The target was a CopG family transcriptional regulator from Rhizobium, or possibly one domain of it. The site was a largely helical surface that ran from the N-terminus to a loop and helix farther along the chain.

Target sequence: MLQSLISLDDREINLVTDAVQHWCSENKLDIDSVEGRRAITIAVDLVQTNTAPEQLLAELSQQMNQR

The binder was an antibody Fv, starting from this sequence: VH: QVQLVQSGAEVKKPGSSVKVSCKASGGTFSFVIIHWVRQAPGQGLEWMGGIFPKLGVADYNQRFKGRVTITADESTSTAYMELSSLRSEDTAVYYCARADLTKENFGTFAYWGQGTLVTVSS VL: DIVMTQTPLSLSVTPGQPASISCRSSQSPDPPGFSKFFHWYLQKPGQSPQLLIYFISNRFSGVPDRFSGSGSGTDFTLKISRVEAEDVGVYYCMQPSELPTTFGQGTKLEIK

Computed backbone of the complex, before any changes:
Amino acid sequence: MLQSLISLDDREINLVTDAVQHWCSENKLDIDSVEGRRAITIAVDLVQTNTAPEQLLAELSQQMNQR
Amino acid sequence: QVQLVQSGAEVKKPGSSVKVSCKASGGTFSFVIIHWVRQAPGQGLEWMGGIFPKLGVADYNQRFKGRVTITADESTSTAYMELSSLRSEDTAVYYCARADLTKENFGTFAYWGQGTLVTVSS
Amino acid sequence: DIVMTQTPLSLSVTPGQPASISCRSSQSPDPPGFSKFFHWYLQKPGQSPQLLIYFISNRFSGVPDRFSGSGSGTDFTLKISRVEAEDVGVYYCMQPSELPTTFGQGTKLEIK
Repeated sequence: MLQSLISLDDREINLVTDAVQHWCSENKLDIDSVEGRRAITIAVDLVQTNTAPEQLLAELSQQMNQR
Repeated sequence: QVQLVQSGAEVKKPGSSVKVSCKASGGTFSFVIIHWVRQAPGQGLEWMGGIFPKLGVADYNQRFKGRVTITADESTSTAYMELSSLRSEDTAVYYCARADLTKENFGTFAYWGQGTLVTVSS
Repeated sequence: DIVMTQTPLSLSVTPGQPASISCRSSQSPDPPGFSKFFHWYLQKPGQSPQLLIYFISNRFSGVPDRFSGSGSGTDFTLKISRVEAEDVGVYYCMQPSELPTTFGQGTKLEIK
């Protein structure tokens, strides 16, 4: 998990952390939980595949609802 | 200059716990991972775990079987490592190290604390 | 766990002579296409470890140019072109790519 953060730049880290903090807050989940860690993994992937910043939270929510 | 200052040496009895602190100065705590590495007398370096303080997410070396808890307080730029159920084999110098996420040398342990000797004896 | 194996474990060198330290990983520490997450540290007597070489071959700030690193895949080498008295200590290779992060056993460099 921490390994996925190693290669992000400042902007990407801010995008990931903001999206994950927001999503976990809305879903009343601890970030350091199974679902919170999964959200971090998804958010990193979305940022690295050039998801538009304004779409990041919506895309994160969409993928978190998938199985 | 980035500095990591650790809490002082401790002498502990078997079965007890120890909590070592690591305070960062001269930089932000926002885009770093704080790692904990120990070194038994005359031995090599052993990674214990690390934390991303901004999210409070920690990874652990499973070799410690849940005896290690790593926490951080971003507001005070301080990380903590607690090792429970101490044994004589846990006698070591415990280092904290900072890895920056966004610099040219990202992911390296570029800054180390001075080390904290923990002695476990009856 | 990725096992990092250093050779030799101890090295005694006359000042001004070259030194070479090898590190082999039990598997490539990087995903395909990312073969660079490999670092060297030096621990001088009585000191904390210090970063020496990062991403296989880059010298950290303040590291003399007599130090060089190379390697790929699972085989990596640290070279000192001309050993000086200040180079005494224990050298560790490290991979941070796969958890747990692992170090080599260390290579103790002494002056003969």

Numbering is sequential along each chain. Binder residues are marked heavy or light, and unmarked residues belong to the target. Nothing was measured experimentally: both the structures and the binding effects were computational predictions. Each variant was compared with the parent sequence, meaning the best design up to that point.

The first variant, heavy Phe106Asn, replaced a CDR-H3 ring that rested against target Ile6. Computed binding went up, and the substitution entered the parent sequence. Asparagine kept the contact and added a hydrogen bond to the Ile6 backbone. Its amide probably suited the spot because it could pair with exposed main chain, as a phenyl ring could not.

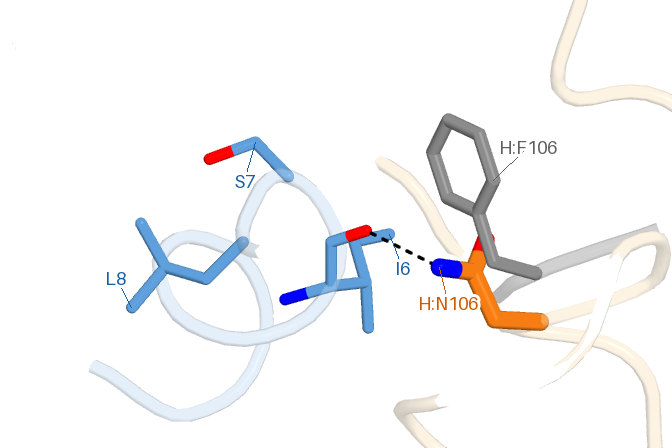
Heavy Phe106Asn, with the old side chain in gray, the new one in orange, and target Ile6, Ser7 and Leu8 in blue. Throughout, dashed lines are the polar contacts of just the one model drawn; some don't hold up in repeat predictions, and the text doesn't count them.

In CDR-H2, heavy Val57Trp enlarged a residue that lay against Met1. Computed binding went down sharply, so valine stayed. Tryptophan reached Met1, Leu2, Leu5, Arg37 and Ile40, but wider contact did not mean a better fit. The indole may have crowded a space suited to a compact side chain.

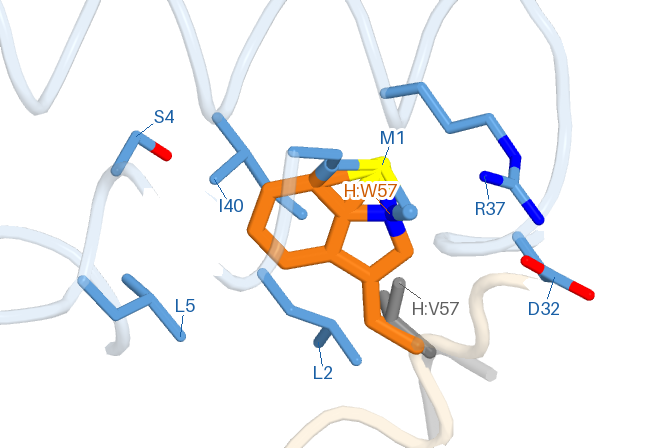
Heavy Val57Trp among target residues including Met1, Leu2, Leu5, Arg37 and Ile40.

Heavy Gly50Arg put a long, charged side chain on a CDR-H2 residue that had only grazed Leu2. This sent computed binding far down, and glycine was retained. The variant could not be placed reliably on the target, so its contacts were unknown. Lack of room for arginine was a plausible cause.

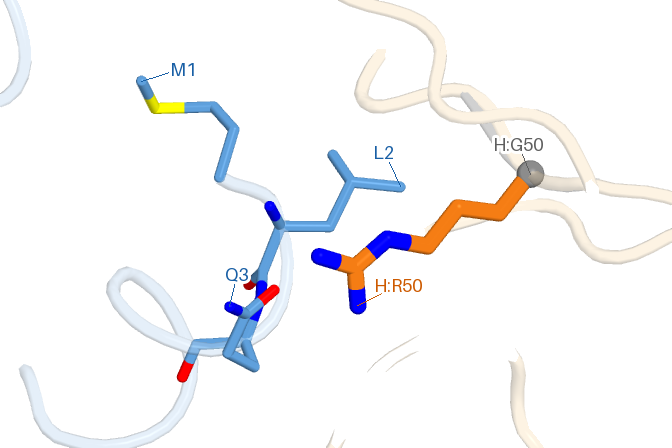
Heavy Gly50Arg laid onto the parent's pose, near target Met1, Leu2 and Gln3.

Heavy Leu55Tyr changed the CDR-H2 residue nestled among Thr17, Gln21, Ile31 and Ile40. Computed binding went down a long way, and the variant was set aside. No dependable model of the complex emerged. Leucine's branched aliphatic shape probably fitted this partly hydrophobic hollow better than a longer, rigid phenol could.

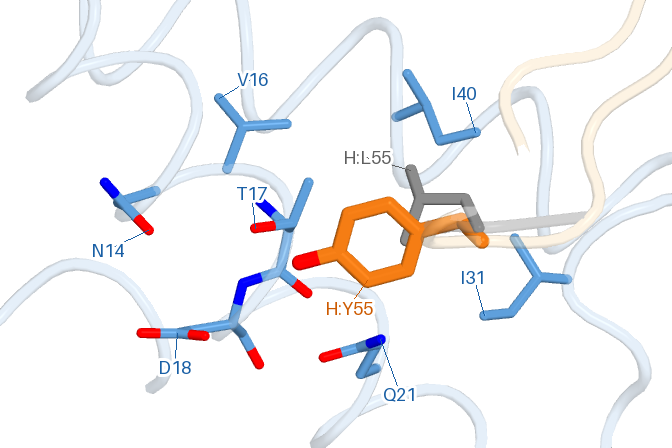
Heavy Leu55Tyr laid onto the parent's pose, with target residues including Thr17, Gln21, Ile31 and Ile40.

In CDR-H1, heavy Phe31Asn removed a ring that leaned on Ile13 and Asn14. Computed binding went up, making this variant the parent sequence. Asparagine still touched Ile13 and now hydrogen-bonded to Asn14, suggesting that an amide better matched this half-polar patch. Shifts elsewhere may have contributed: heavy Lys54 gained a hydrogen bond to Asn14, and heavy Asn106 one to the Leu8 backbone. Heavy Lys103 also settled against Asp9, while heavy Thr102 eased away from Asp10.

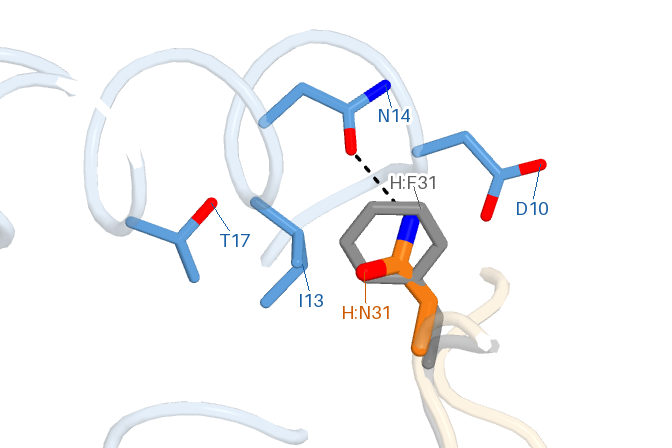
Heavy Phe31Asn beside target Asp10, Ile13, Asn14 and Thr17.

Heavy Leu101His altered the CDR-H3 residue seated on Leu5, Ile6 and Ile13. Computed binding went down, and leucine remained. Histidine left that cluster to touch and hydrogen-bond with Asp10. Heavy Phe52 and heavy Asn105 picked up contacts with Ile13 and Ile6, respectively, but the hydrogen bonds from heavy Lys54 to Asn14 and heavy Asn106 to Ile6 disappeared. The new interactions apparently did not repay the loss of leucine's hydrophobic fit.

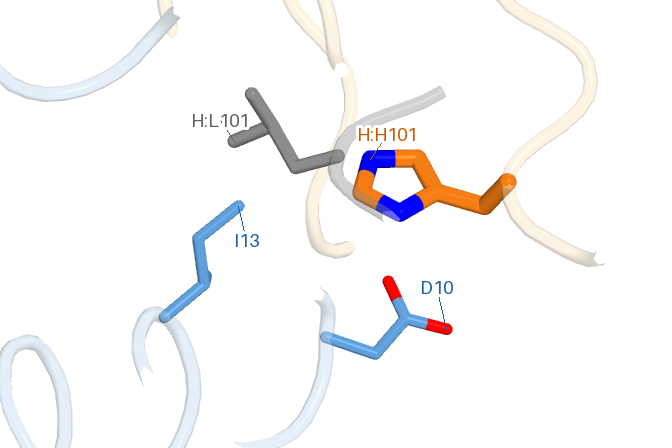
Heavy Leu101His near target Asp10 and Ile13, with the old binder laid onto the new pose.

Heavy Ala58Tyr added bulk to a CDR-H2 residue whose backbone hydrogen-bonded to Asp32 and Arg37. Computed binding went down steeply, so alanine was kept. Both bonds were lost, and tyrosine merely brushed Leu2. Despite some new contacts elsewhere, heavy Phe52 lost Thr17 and heavy Lys54 lost its bonds to Asn14 and Gln21. The ring probably unseated the loop, illustrating how side-chain size can matter even where the backbone makes the contacts.

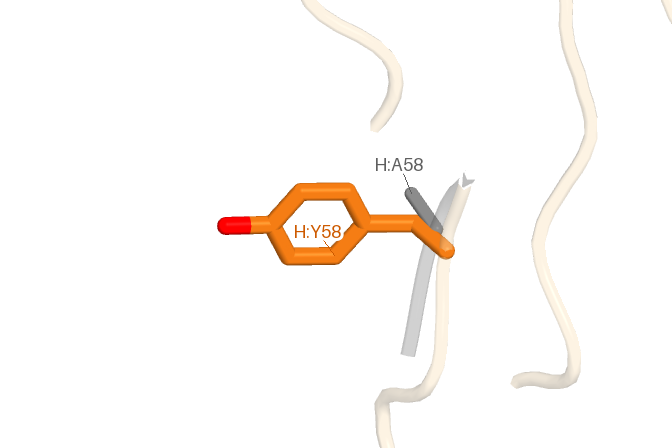
Heavy Ala58Tyr, with the old binder laid onto the new pose and no target residue close enough to draw.

Heavy Lys103Gln removed a positive charge from CDR-H3, where lysine lay against Asp9. Computed binding held about level, and the parent sequence stood. Glutamine made the same contact, suggesting that the charge had contributed little despite its acidic neighbor.

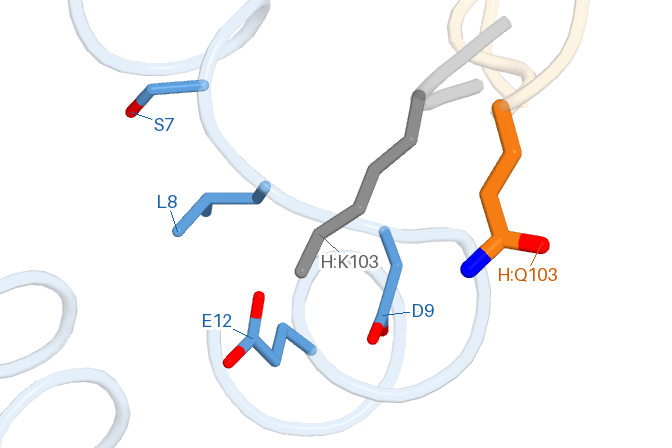
Heavy Lys103Gln beside target Ser7, Leu8, Asp9 and Glu12.

Nearby in CDR-H3, heavy Asn105Leu changed a residue with no persistent target contact. Computed binding was essentially unchanged, and the substitution was not adopted. Leucine found no steady partner either, so its hydrophobic surface presumably went unused.

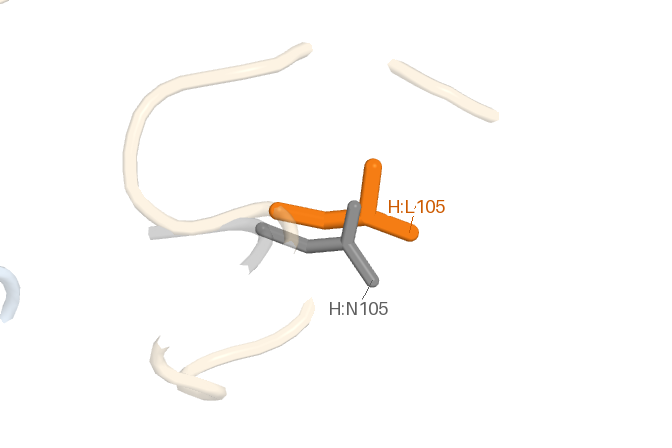
Heavy Asn105Leu, with no target residue close enough to draw.

Heavy Thr102Gly removed a CDR-H3 side chain that by then only skimmed Asp10. Computed binding went up, and glycine joined the two earlier substitutions in the parent sequence. It made only glancing contact with Leu8, Asp9, Asp10 and Ile13, and heavy Lys103 no longer rested on Asp9. These contacts did not explain the gain, though glycine's small size or flexibility may have eased the loop's fit.

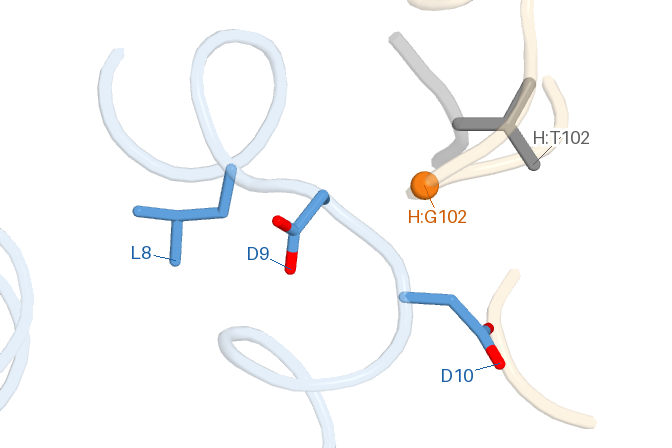
Heavy Thr102Gly next to target Leu8, Asp9 and Asp10.

Heavy Lys54Tyr replaced a CDR-H2 lysine that lay along Thr17, hydrogen-bonded to Asn14 and Thr17, and bonded through its backbone to Gln21. With tyrosine, computed binding went down, so lysine stayed. The ring touched Thr17 and Gln21, but all those hydrogen bonds were gone. Heavy Asn31 also lost Ile13, and heavy Ala58 lost its bond to Asp32. This polar face of the helix seemed to favor a flexible hydrogen-bond donor.

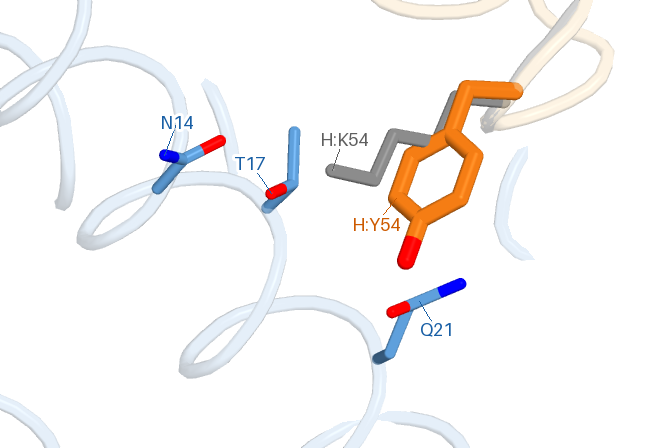
Heavy Lys54Tyr facing target Asn14, Thr17 and Gln21.

In CDR-L1, light Phe37Tyr added a hydroxyl to a ring that contacted Ile6. Computed binding hardly moved, leaving the parent sequence in place. Tyrosine still met Ile6, although heavy Asn106 no longer packed there. The ring common to both residues probably supplied what this position needed.

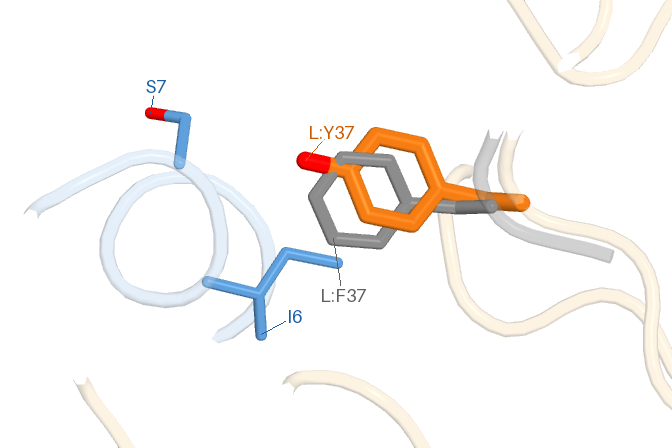
Light Phe37Tyr beside target Ile6 and Ser7.

Heavy Leu101Asp introduced a negative charge where the CDR-H3 leucine met Leu5, Ile6 and Ile13. Computed binding went down, and the variant was dropped. Aspartate held no lasting target contact. Heavy Phe52 and heavy Asn105 again moved onto the cluster, but heavy Asn106 lost its hold on Ile6, and heavy Ala58 its bond to Asp32. Together with the histidine variant, this suggested that the cluster needed a nonpolar partner.

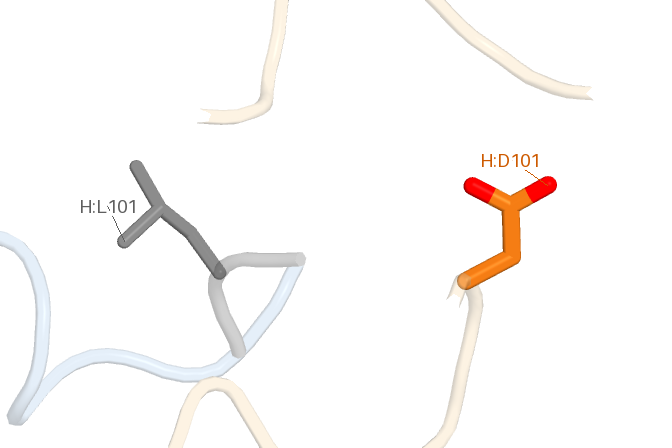
Heavy Leu101Asp, with the old binder laid onto the new pose and no target residue near enough to draw.

In CDR-L3, light Leu99Glu placed an acid where leucine rested on Gln3. Computed binding stayed about the same, and leucine was retained. Glutamate preserved that contact and hydrogen-bonded to the Met1 backbone, while heavy Val57 reached Leu2. The cost of drawing a carboxylate out of water may have offset the new bond.

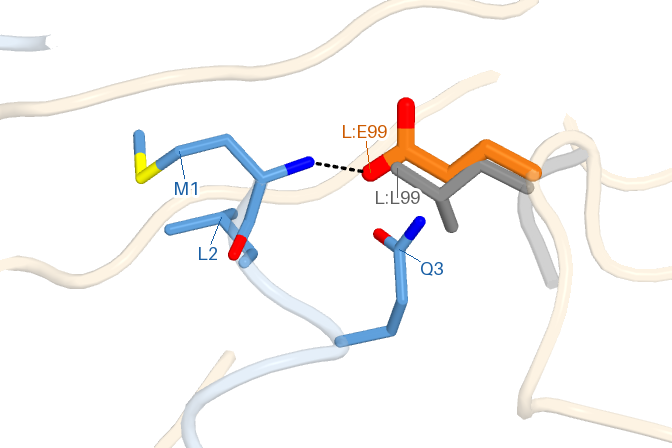
Light Leu99Glu near target Met1, Leu2 and Gln3.

Light Ser97Gln lengthened a CDR-L3 residue in faint contact with Gln3 and Ile6. There was no real change in computed binding, and serine stayed. Glutamine remained just as peripheral, while heavy Val57 lost contact with Met1. The extra reach apparently found nothing useful.

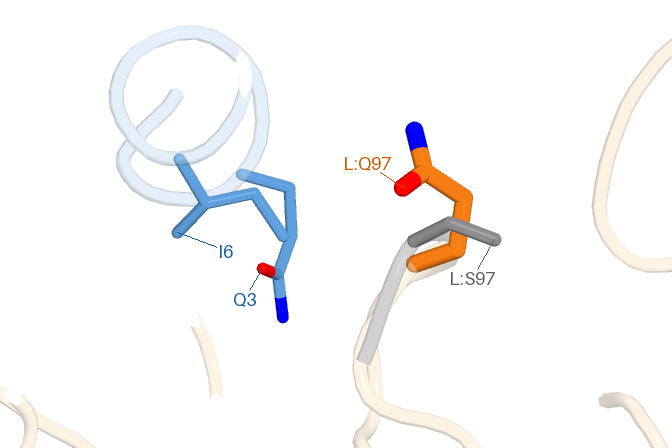
Light Ser97Gln near target Gln3 and Ile6.

Light Leu99Thr exchanged the CDR-L3 leucine lying on Gln3 for a small polar residue. Computed binding remained level, and the substitution was not carried forward. Threonine traded the packing for a hydrogen bond to Gln3, suggesting that this position accepted either kind of interaction.

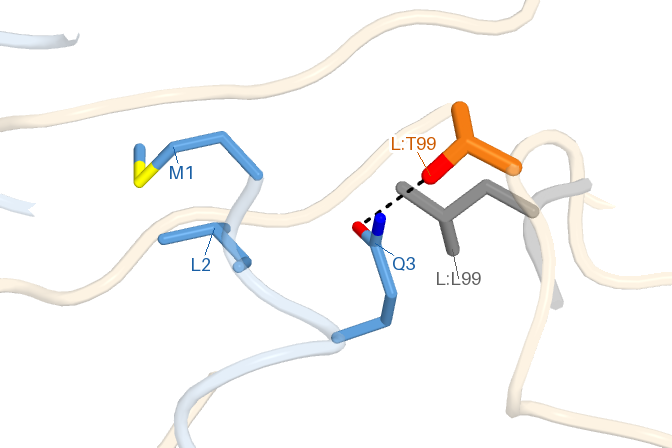
Light Leu99Thr beside target Met1, Leu2 and Gln3.

The best design overall was heavy Phe31Asn/Thr102Gly/Phe106Asn. Its computed binding went far up relative to the start, and its interface was modelled with confidence.

Final sequence: VH: QVQLVQSGAEVKKPGSSVKVSCKASGGTFSNVIIHWVRQAPGQGLEWMGGIFPKLGVADYNQRFKGRVTITADESTSTAYMELSSLRSEDTAVYYCARADLGKENNGTFAYWGQGTLVTVSS VL: DIVMTQTPLSLSVTPGQPASISCRSSQSPDPPGFSKFFHWYLQKPGQSPQLLIYFISNRFSGVPDRFSGSGSGTDFTLKISRVEAEDVGVYYCMQPSELPTTFGQGTKLEIK

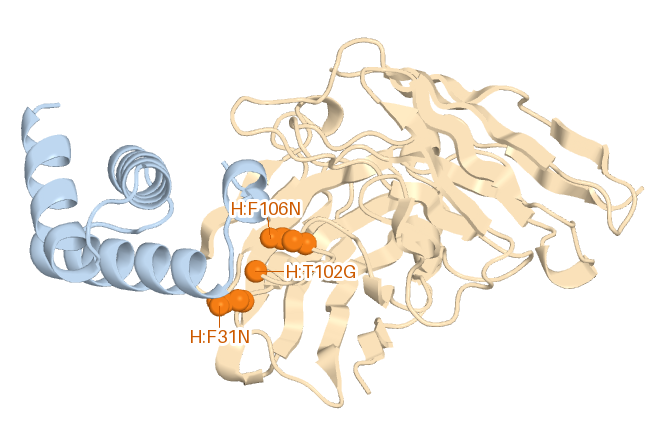
The whole final complex, with the target in pale blue, the binder in pale orange, and side chains that differ from the start as orange spheres.

The predictions favored a binder that covered the target's hydrophobic patches with closely fitting nonpolar side chains. Heavy Leu101 met Leu5, Ile6 and Ile13, while heavy Leu55 and heavy Val57 covered Ile31 and Ile40. Around these, they favored hydrogen-bonding residues: heavy Asn31 at Asn14, heavy Lys54 at Asn14 and Thr17, and heavy Asn106 at the backbone of Ile6 and Leu8. Small residues were preferred at heavy positions 50 and 102, and at heavy 58, whose backbone engaged Asp32 and Arg37. Heavy Ile33 and heavy Phe52 added packing, and heavy Asp59 a salt bridge to Arg37, although these were never varied.

Heavy positions 103 and 105 and light positions 37, 97 and 99 tolerated the substitutions tried without predicted benefit. The predictions disfavored large aromatics at heavy 54, 55, 57 and 58, arginine at heavy 50, and polar or charged replacements for heavy Leu101.